# Reshaping a minibinder against a DUF2285 protein

Our starting design was an 87-residue minibinder that lay against a helical surface of its target, a DUF2285 domain-containing protein from Alphaproteobacteria.

Target sequence: MRRPYFDAPIADEAPISDQLTPYDEIHAIHYLILLDAEHDNVPWEDVAREALLIDPAKEPARARRAYETHLARARWMTNSGWRQLLQAKYVEGGA

Starting binder: MSKERAIADMAIGVKDAKKTGGLSATNPAFFLMVFLMMYEDQIKEYFKSAKELEEFFKEIMEIIEDEEELKEIEEVLKILKKKYYGQ

Predicted starting complex, target first:
């Protein structure tokens, strides 16, 4: 069972960095979900509620910020960060 | 769930990533790598050898036309073969 993908807390803002972070390693699946949802034109409110676990009806500014920053991070991951992830997971000791 | 289900989910995921017509939301290599991370504990059970892993990757690569994407997927395969099978 992959506990890090289900138990780790989702931050209000994703990292802004040209370096991979431990947060990125844990939440790579969420980045993938956001990219697929964007392509399928899923409303951001649904993505925030279901994938990022922040209710936009109760906390609209928090939910929007989480969505925007995680989507920006997801784009960095699919464009370039995935190579850093590959190295971290399977070359530099893995886990 | 079964090996066949996991493999089918991976193949479906790559096909969906390719539906964007050049404005891909998801790089196929990134998608494939994240999917394999989800099944990390079962990789050697699902693929008994490096050759079986190669065969799976070949099936995925058959649906991809972009030369750069194919090179990226081969990069992932090379590293996984070394990690799991010492090759």
């Amino acid at each position: 069972m992959r506990r890090p993908y289900f138990d780790a807390p989702i931050a209000d803002e994703a990292p802004i960095s040209d370096q991979l972070t431990p947060y990125d390693e844990i939440h790579a699946i969420h980045y993938l979900i956001l990219l697929d949802a964007e392509h399928d034109n899923v409303p951001w409110e649904d993505v925030a509620r279901e994938a990022l676990l922040i209710d936009p009806a109760k906390e609209p500014a928090r939910a929007r910020r989480a969505y925007e920053t995680h989507l920006a991070r997801a784009r960095w991951m699919t464009n370039s960060g995935w190579r850093q992830l590959l190295q971290a997971k399977y070359v530099e000791g893995g886990a | 769930m079964s090996k066949e289900r996991a493999i089918a989910d991976m193949a479906i995921g790559v096909k969906d990533a390719k539906k964007t017509g050049g404005l891909s939301a998801t790089n196929p290599a990134f998608f494939l790598m994240v999917f394999l991370m989800m099944y990390e504990d079962q990789i050697k059970e699902y693929f008994k050898s490096a050759k079986e892993l190669e065969e799976f990757f070949k099936e995925i690569m058959e649906i991809i036309e972009d030369e750069e994407e194919l090179k990226e997927i081969e990069e992932v395969l090379k590293i996984l073969k070394k990690k799991y099978y010492g090759q």

The binder's second helix pressed F30, M33, V34 and M37 into a largely hydrophobic patch that included target L32, M77, W82 and L85. Its fourth helix covered target L86 and Y90, and offered E72 and E75 as salt-bridge partners to target R83. From a binder loop, N27 hydrogen-bonded to target T78.

All structures and binding outcomes here were computed, with no measurements behind them. Each trial began from the best design so far and was judged against it.

## Trial 1: G22K

Binder G22 sat in a loop without lasting target contact. With lysine there, predicted binding was essentially unchanged. K22 reached target D36 and formed a salt bridge with D40, but binder N27 lost its hydrogen bond to the backbone of target T78, perhaps offsetting the gain. Glycine stayed.

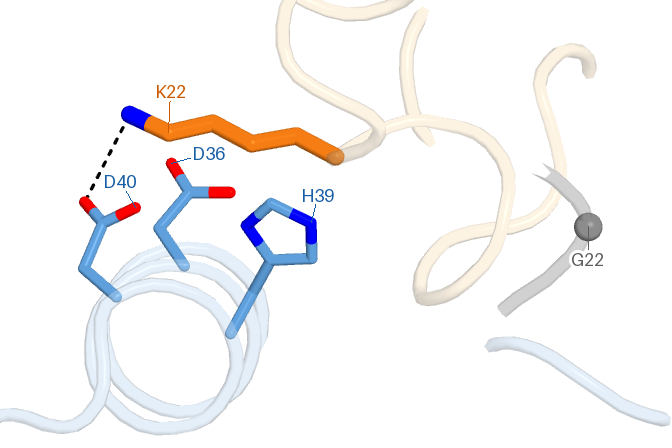
G22K near target D36, H39 and D40, with the old binder overlaid on the new pose, the old residue gray, the new orange and the target's blue. In every panel, a dashed line is a polar contact in that particular model; only those that persist from model to model count as bonds in the text.

## Trial 2: E72D

This replacement shortened an acid in the fourth helix that touched target W82 and paired with R83. It was predicted to be neutral and was not kept. Aspartate preserved both interactions, suggesting some freedom in length, although binder N27 lost its bond to the target backbone.

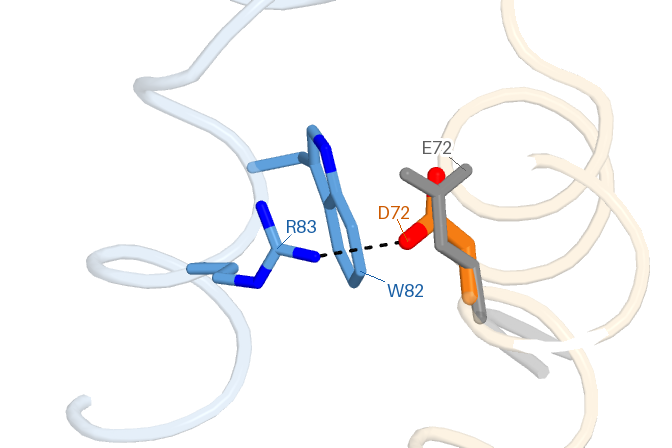
E72D beside target W82 and R83.

## Trial 3: A29V

In the binder's second helix, A29 rested against target W82. Valine left predicted affinity about level, so alanine remained. The W82 contact persisted and binder F30 reached target L35, while binder N27 lost its bond to the target backbone. Extra bulk apparently fitted without net benefit.

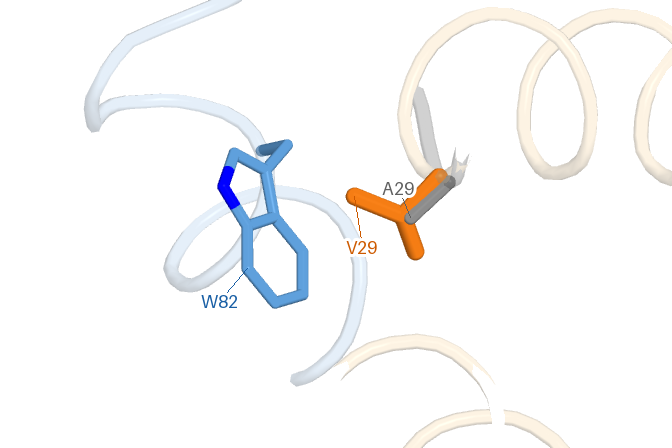
A29V against target W82.

## Trial 4: T26F

Next, an aromatic ring replaced loop residue T26, which touched target L32. Predicted binding hardly moved. F26 spread across target L32, L35, D36 and T78, and binder T20 gained a hydrogen bond to target H39. Binder N27, however, lost part of its hold on target T78, which may have cancelled those gains. Threonine stayed.

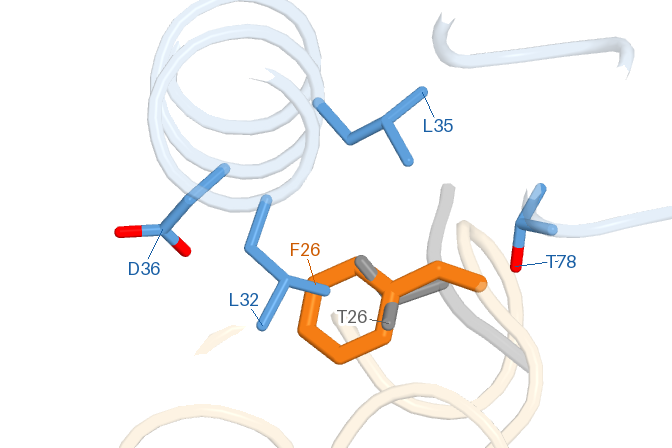
T26F among target L32, L35, D36 and T78.

## Trial 5: K19R + F30A

Binder K19, in the first helix, had no steady partner, whereas F30 nestled against target M77, T78 and W82. Predicted affinity fell sharply, and the pair was dropped. R19 found no partner either. A30 still touched target T78 and W82 but lost M77, and binder N27 loosened from T78. A gap left by the ring was the likely cause, though the replacements were not separated.

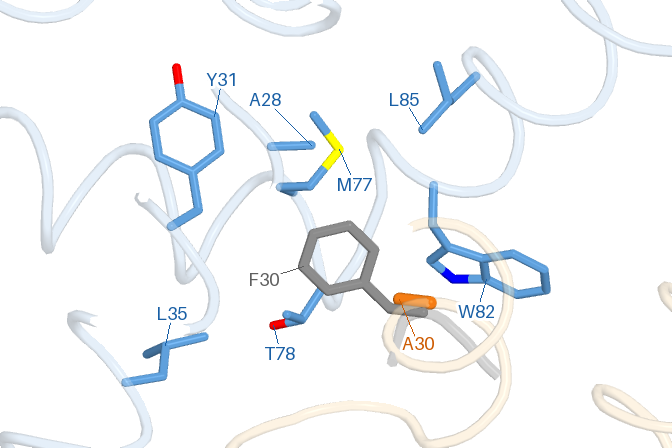
F30A with surrounding target residues, including M77, T78 and W82.

## Trial 6: K83P

Near the end of the fourth helix, binder K83 leaned on target Y90. Proline was predicted to be deleterious and was discarded. It made no steady contact, and neighbouring binder Y84 also let go of Y90. Proline lacks the backbone hydrogen-bond donor that helices use, so it may have disturbed this turn.

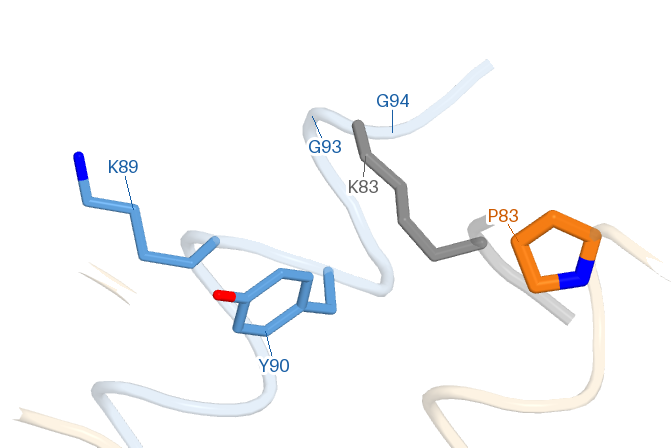
K83P near target K89, Y90, G93 and G94.

## Trial 7: K19N + D41E

Both binder positions were peripheral: K19 had no steady contact, and D41, in the second helix, only grazed target M1. Predicted binding was about the same, and neither replacement was retained. The new side chains did not engage the target, which probably explained the indifference.

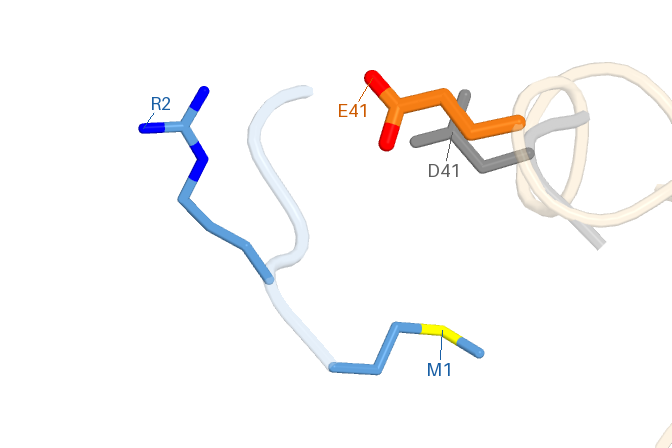
D41E with target M1 and R2.

## Trial 8: F31V

Binder F31, in the second helix, lay against target L32. With valine, predicted binding improved, making this the best design so far. V31 still touched L32, and binder K19 now met target H39. The smaller side chain may have let the binder settle differently, but the contacts offered no firm explanation.

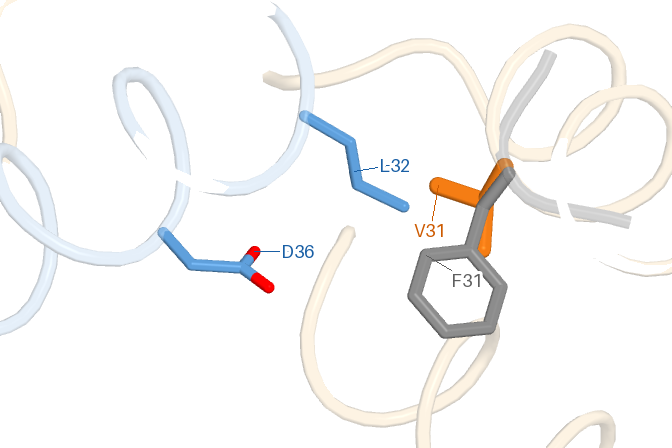
F31V beside target L32 and D36.

## Trial 9: L23Y

On the design carrying V31, tyrosine replaced loop residue L23, which just brushed target E38. The predicted effect was neutral, and leucine stayed. Y23 found no steady partner. Target H39 exchanged its contact with binder K19 for a hydrogen bond from binder T26, seemingly an even trade.

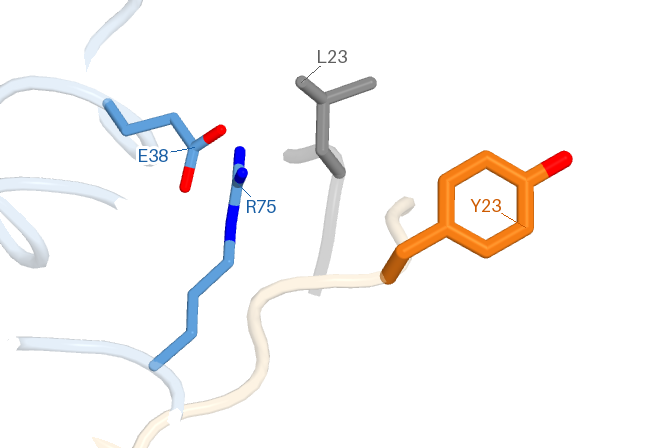
L23Y with target E38 and R75.

## Trial 10: I79V

From the fourth helix, binder I79 touched target L86, Y90 and V91. Trimming it to valine was expected neither to help nor to hurt, and was not adopted. V79 kept the same partners, although binder K19 slipped off target H39. A slightly smaller branched side chain seemed sufficient.

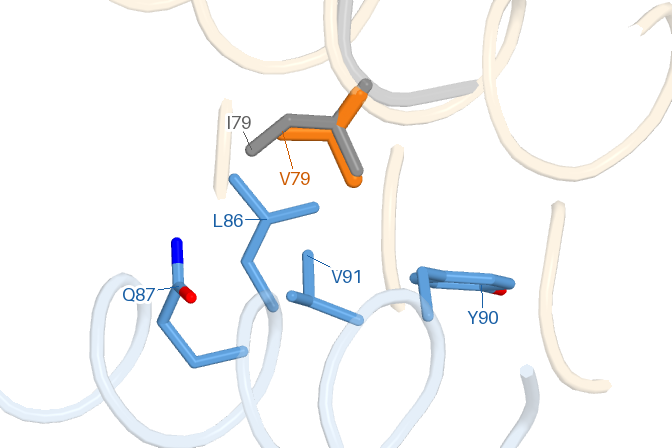
I79V among target L86, Q87, Y90 and V91.

## Trial 11: V34R + E75L

Binder V34 fitted against target A28, I29 and L32, while E75 paired with target R83. Together, the replacements greatly reduced predicted binding and were rejected. R34 lost A28, L75 traded the salt bridge for contact with target L86, and nearby packing thinned. Placing a charge on a hydrophobic patch and removing a charge pair could each have been costly.

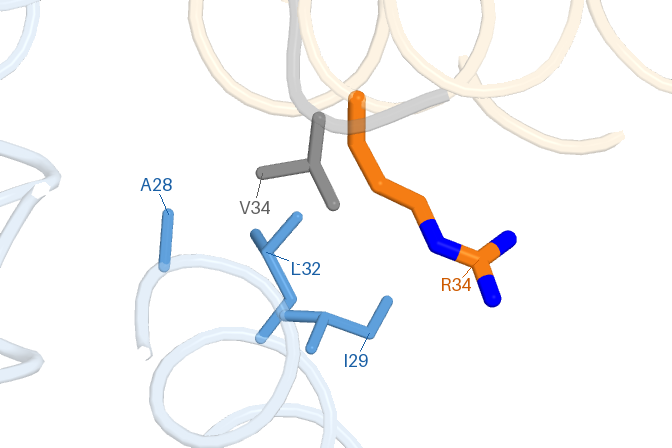
V34R against target A28, I29 and L32.

## Trial 12: F30D + E75R

By now binder F30 contacted target Y31, L35, M77, T78 and W82, and E75 still paired with target R83. This combination was predicted to be strongly deleterious and was set aside. The binder could not be placed reliably, so its new contacts were unknown. An acid in a hydrophobic pocket and a positive charge facing R83 were both plausible culprits.

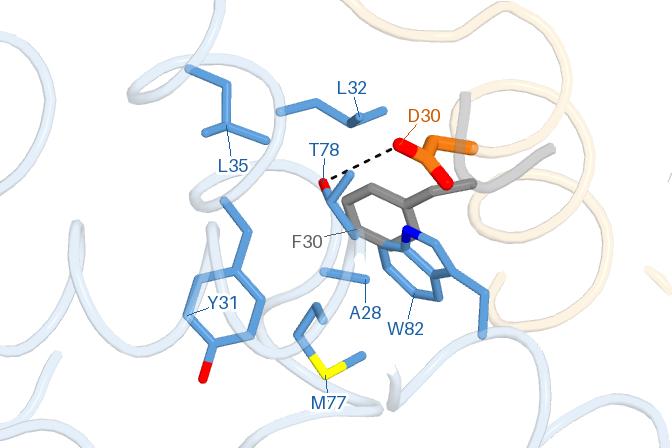
F30D with target residues including Y31, L35, M77 and W82.

## Trial 13: T26W

In the best design so far, binder T26 touched target L35. Predicted affinity fell with tryptophan, so threonine remained. W26 touched target L35 and D36, while binder F30 lost target Y31. Phenylalanine had been tolerated in the starting design, so perhaps the still larger ring interfered with how F30 was seated.

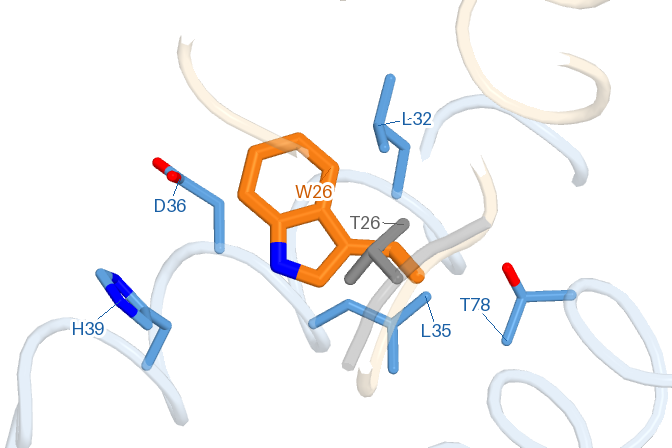
T26W near target L32, L35, D36, H39 and T78.

## Trial 14: K19E + M37Y

Binder K19 rested on target H39, and M37 lay along target L85 and K89. The pair was expected to hurt binding and was not kept. E19 lost H39, whereas Y37 kept its partners, reached target E25 and hydrogen-bonded to the backbone of L85. The contacts did not readily explain the decline, and neither replacement could be blamed alone.

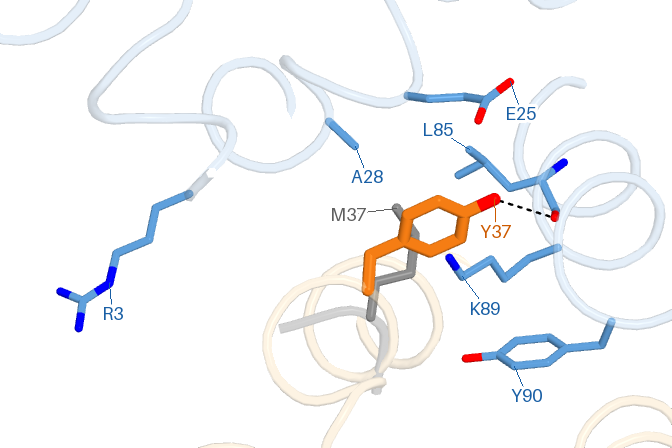
M37Y with target residues including E25, L85, K89 and Y90.

## Trial 15: E72I

Here isoleucine replaced the binder glutamate that touched target W82 and paired with R83. Predicted affinity dropped steeply, and glutamate stayed. I72 contacted target W82 and L86, but the binder shifted, and R83 lost its salt bridges to both positions 72 and 75. Since aspartate had been tolerated, the negative charge probably helped to position this helix.

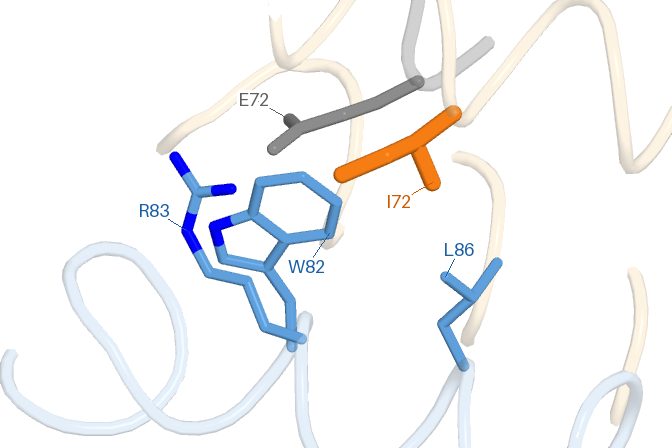
E72I near target W82, R83 and L86, with the old binder overlaid on the new pose.

## Trial 16: M33L + D41E

Binder M33 sat against target W82, L85 and L86, while D41 had no steady partner. Predicted affinity rose, and both replacements joined F31V in the best design so far. L33 kept methionine's partners and added target Y90, E41 remained unengaged, and binder K19 and V31 lost their target contacts. A better fit by the branched, less flexible leucine was plausible, but M33L was never tested alone.

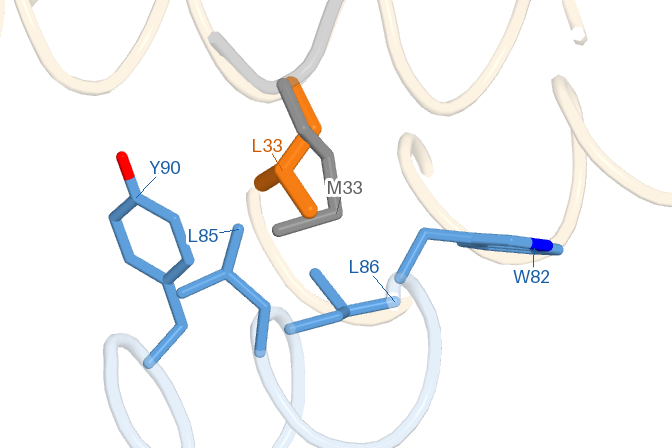
M33L among target W82, L85, L86 and Y90.

## Trial 17: F30V + K83L

Binder F30 was now surrounded by target A28, Y31, L32, L35, M77, T78 and W82, while K83 only skimmed target Y90, G93 and G94. Predicted binding was severely reduced, and the pair was discarded. V30 retained only W82. L83 met target K89 and G93, but binder Y84 lost target Y90. Emptying the pocket around position 30 seemed the likelier cause, though L83 may have contributed.

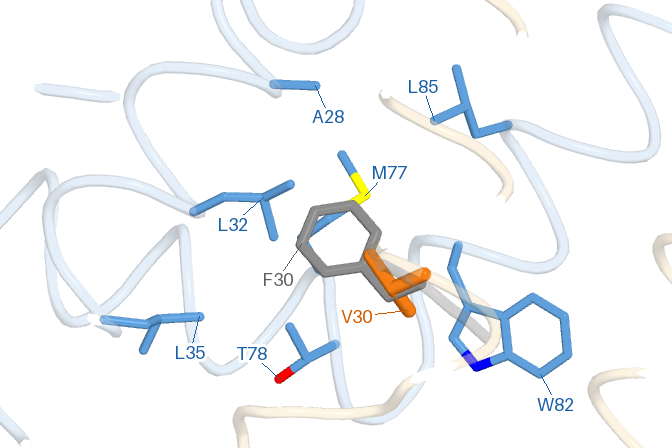
F30V with target residues including L32, L35, M77 and W82.

## Trial 18: T26G + M37K

Binder T26 hydrogen-bonded to target H39, and M37 touched target L85, K89 and Y90. These replacements were expected to hurt considerably, and neither was kept. G26 merely grazed target T78, while K37 met target Y5 and brought its positive charge close to target K89. Repulsion, lost packing and a looser loop could all have played a part.

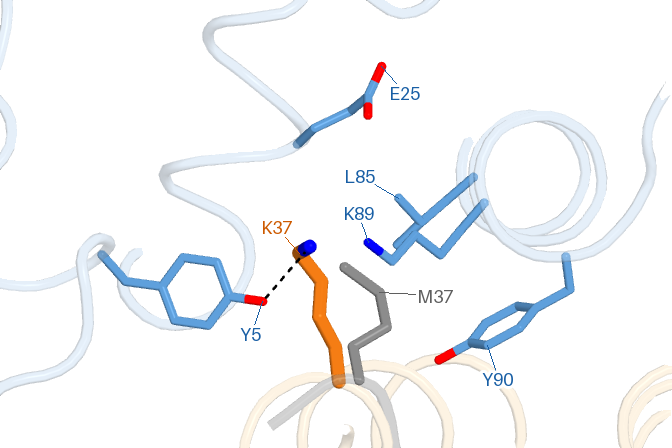
M37K near target Y5, E25, L85, K89 and Y90.

## Trial 19: S24A

In the binder loop, S24 made only glancing contact with target H39. Alanine reduced predicted binding, so serine stayed. A24 brushed H39 much as before, leaving the result unexplained by contacts. The hydroxyl may have helped to shape the loop.

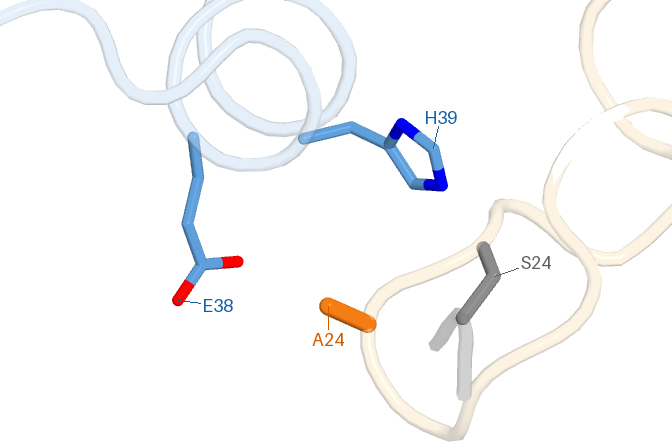
S24A beside target E38 and H39.

## The final design: F31V + M33L + D41E

The best design overall came from trial 16. Its predicted binding was greatly improved over the start, and its interface was modelled with confidence.

Final binder: MSKERAIADMAIGVKDAKKTGGLSATNPAFVLLVFLMMYEEQIKEYFKSAKELEEFFKEIMEIIEDEEELKEIEEVLKILKKKYYGQ

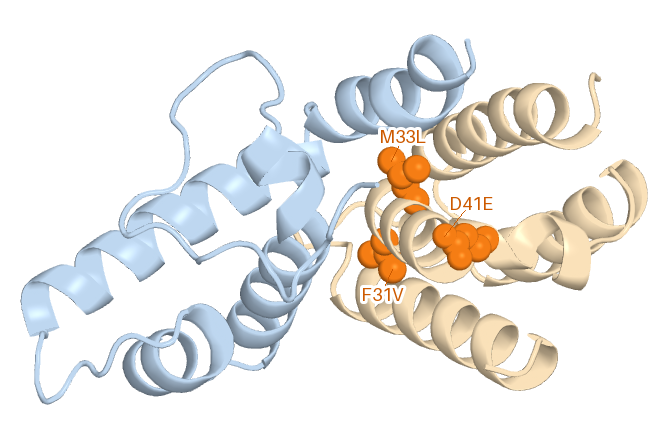
The final complex, with the target pale blue, the binder pale orange and the side chains of F31V, M33L and D41E as orange spheres.

So what did this target want? The predictions favored a hydrophobic face on the binder's second helix: phenylalanine at 30 in the pocket by target M77 and W82, supported by aliphatic L33, V34 and M37, with valine preferred to phenylalanine at 31. On the fourth helix, they favored an acid of either length at 72, joining E75 opposite target R83. Binder V76, L80, Y84 and isoleucine or valine at 79 covered the patch around target L86 and Y90. The best loop kept S24 and T26, with N27 bonded to target T78.

The predictions argued against isoleucine at 72, proline at 83, tryptophan at 26 and alanine at 24. From paired replacements only, they also warned against losing the ring at 30, removing the acid at 75, or putting positive charge at 34 or 37. Extra contacts from larger loop residues brought no predicted gain, and the favored designs kept the hydrophobic centre filled and the salt bridges to target R83 intact.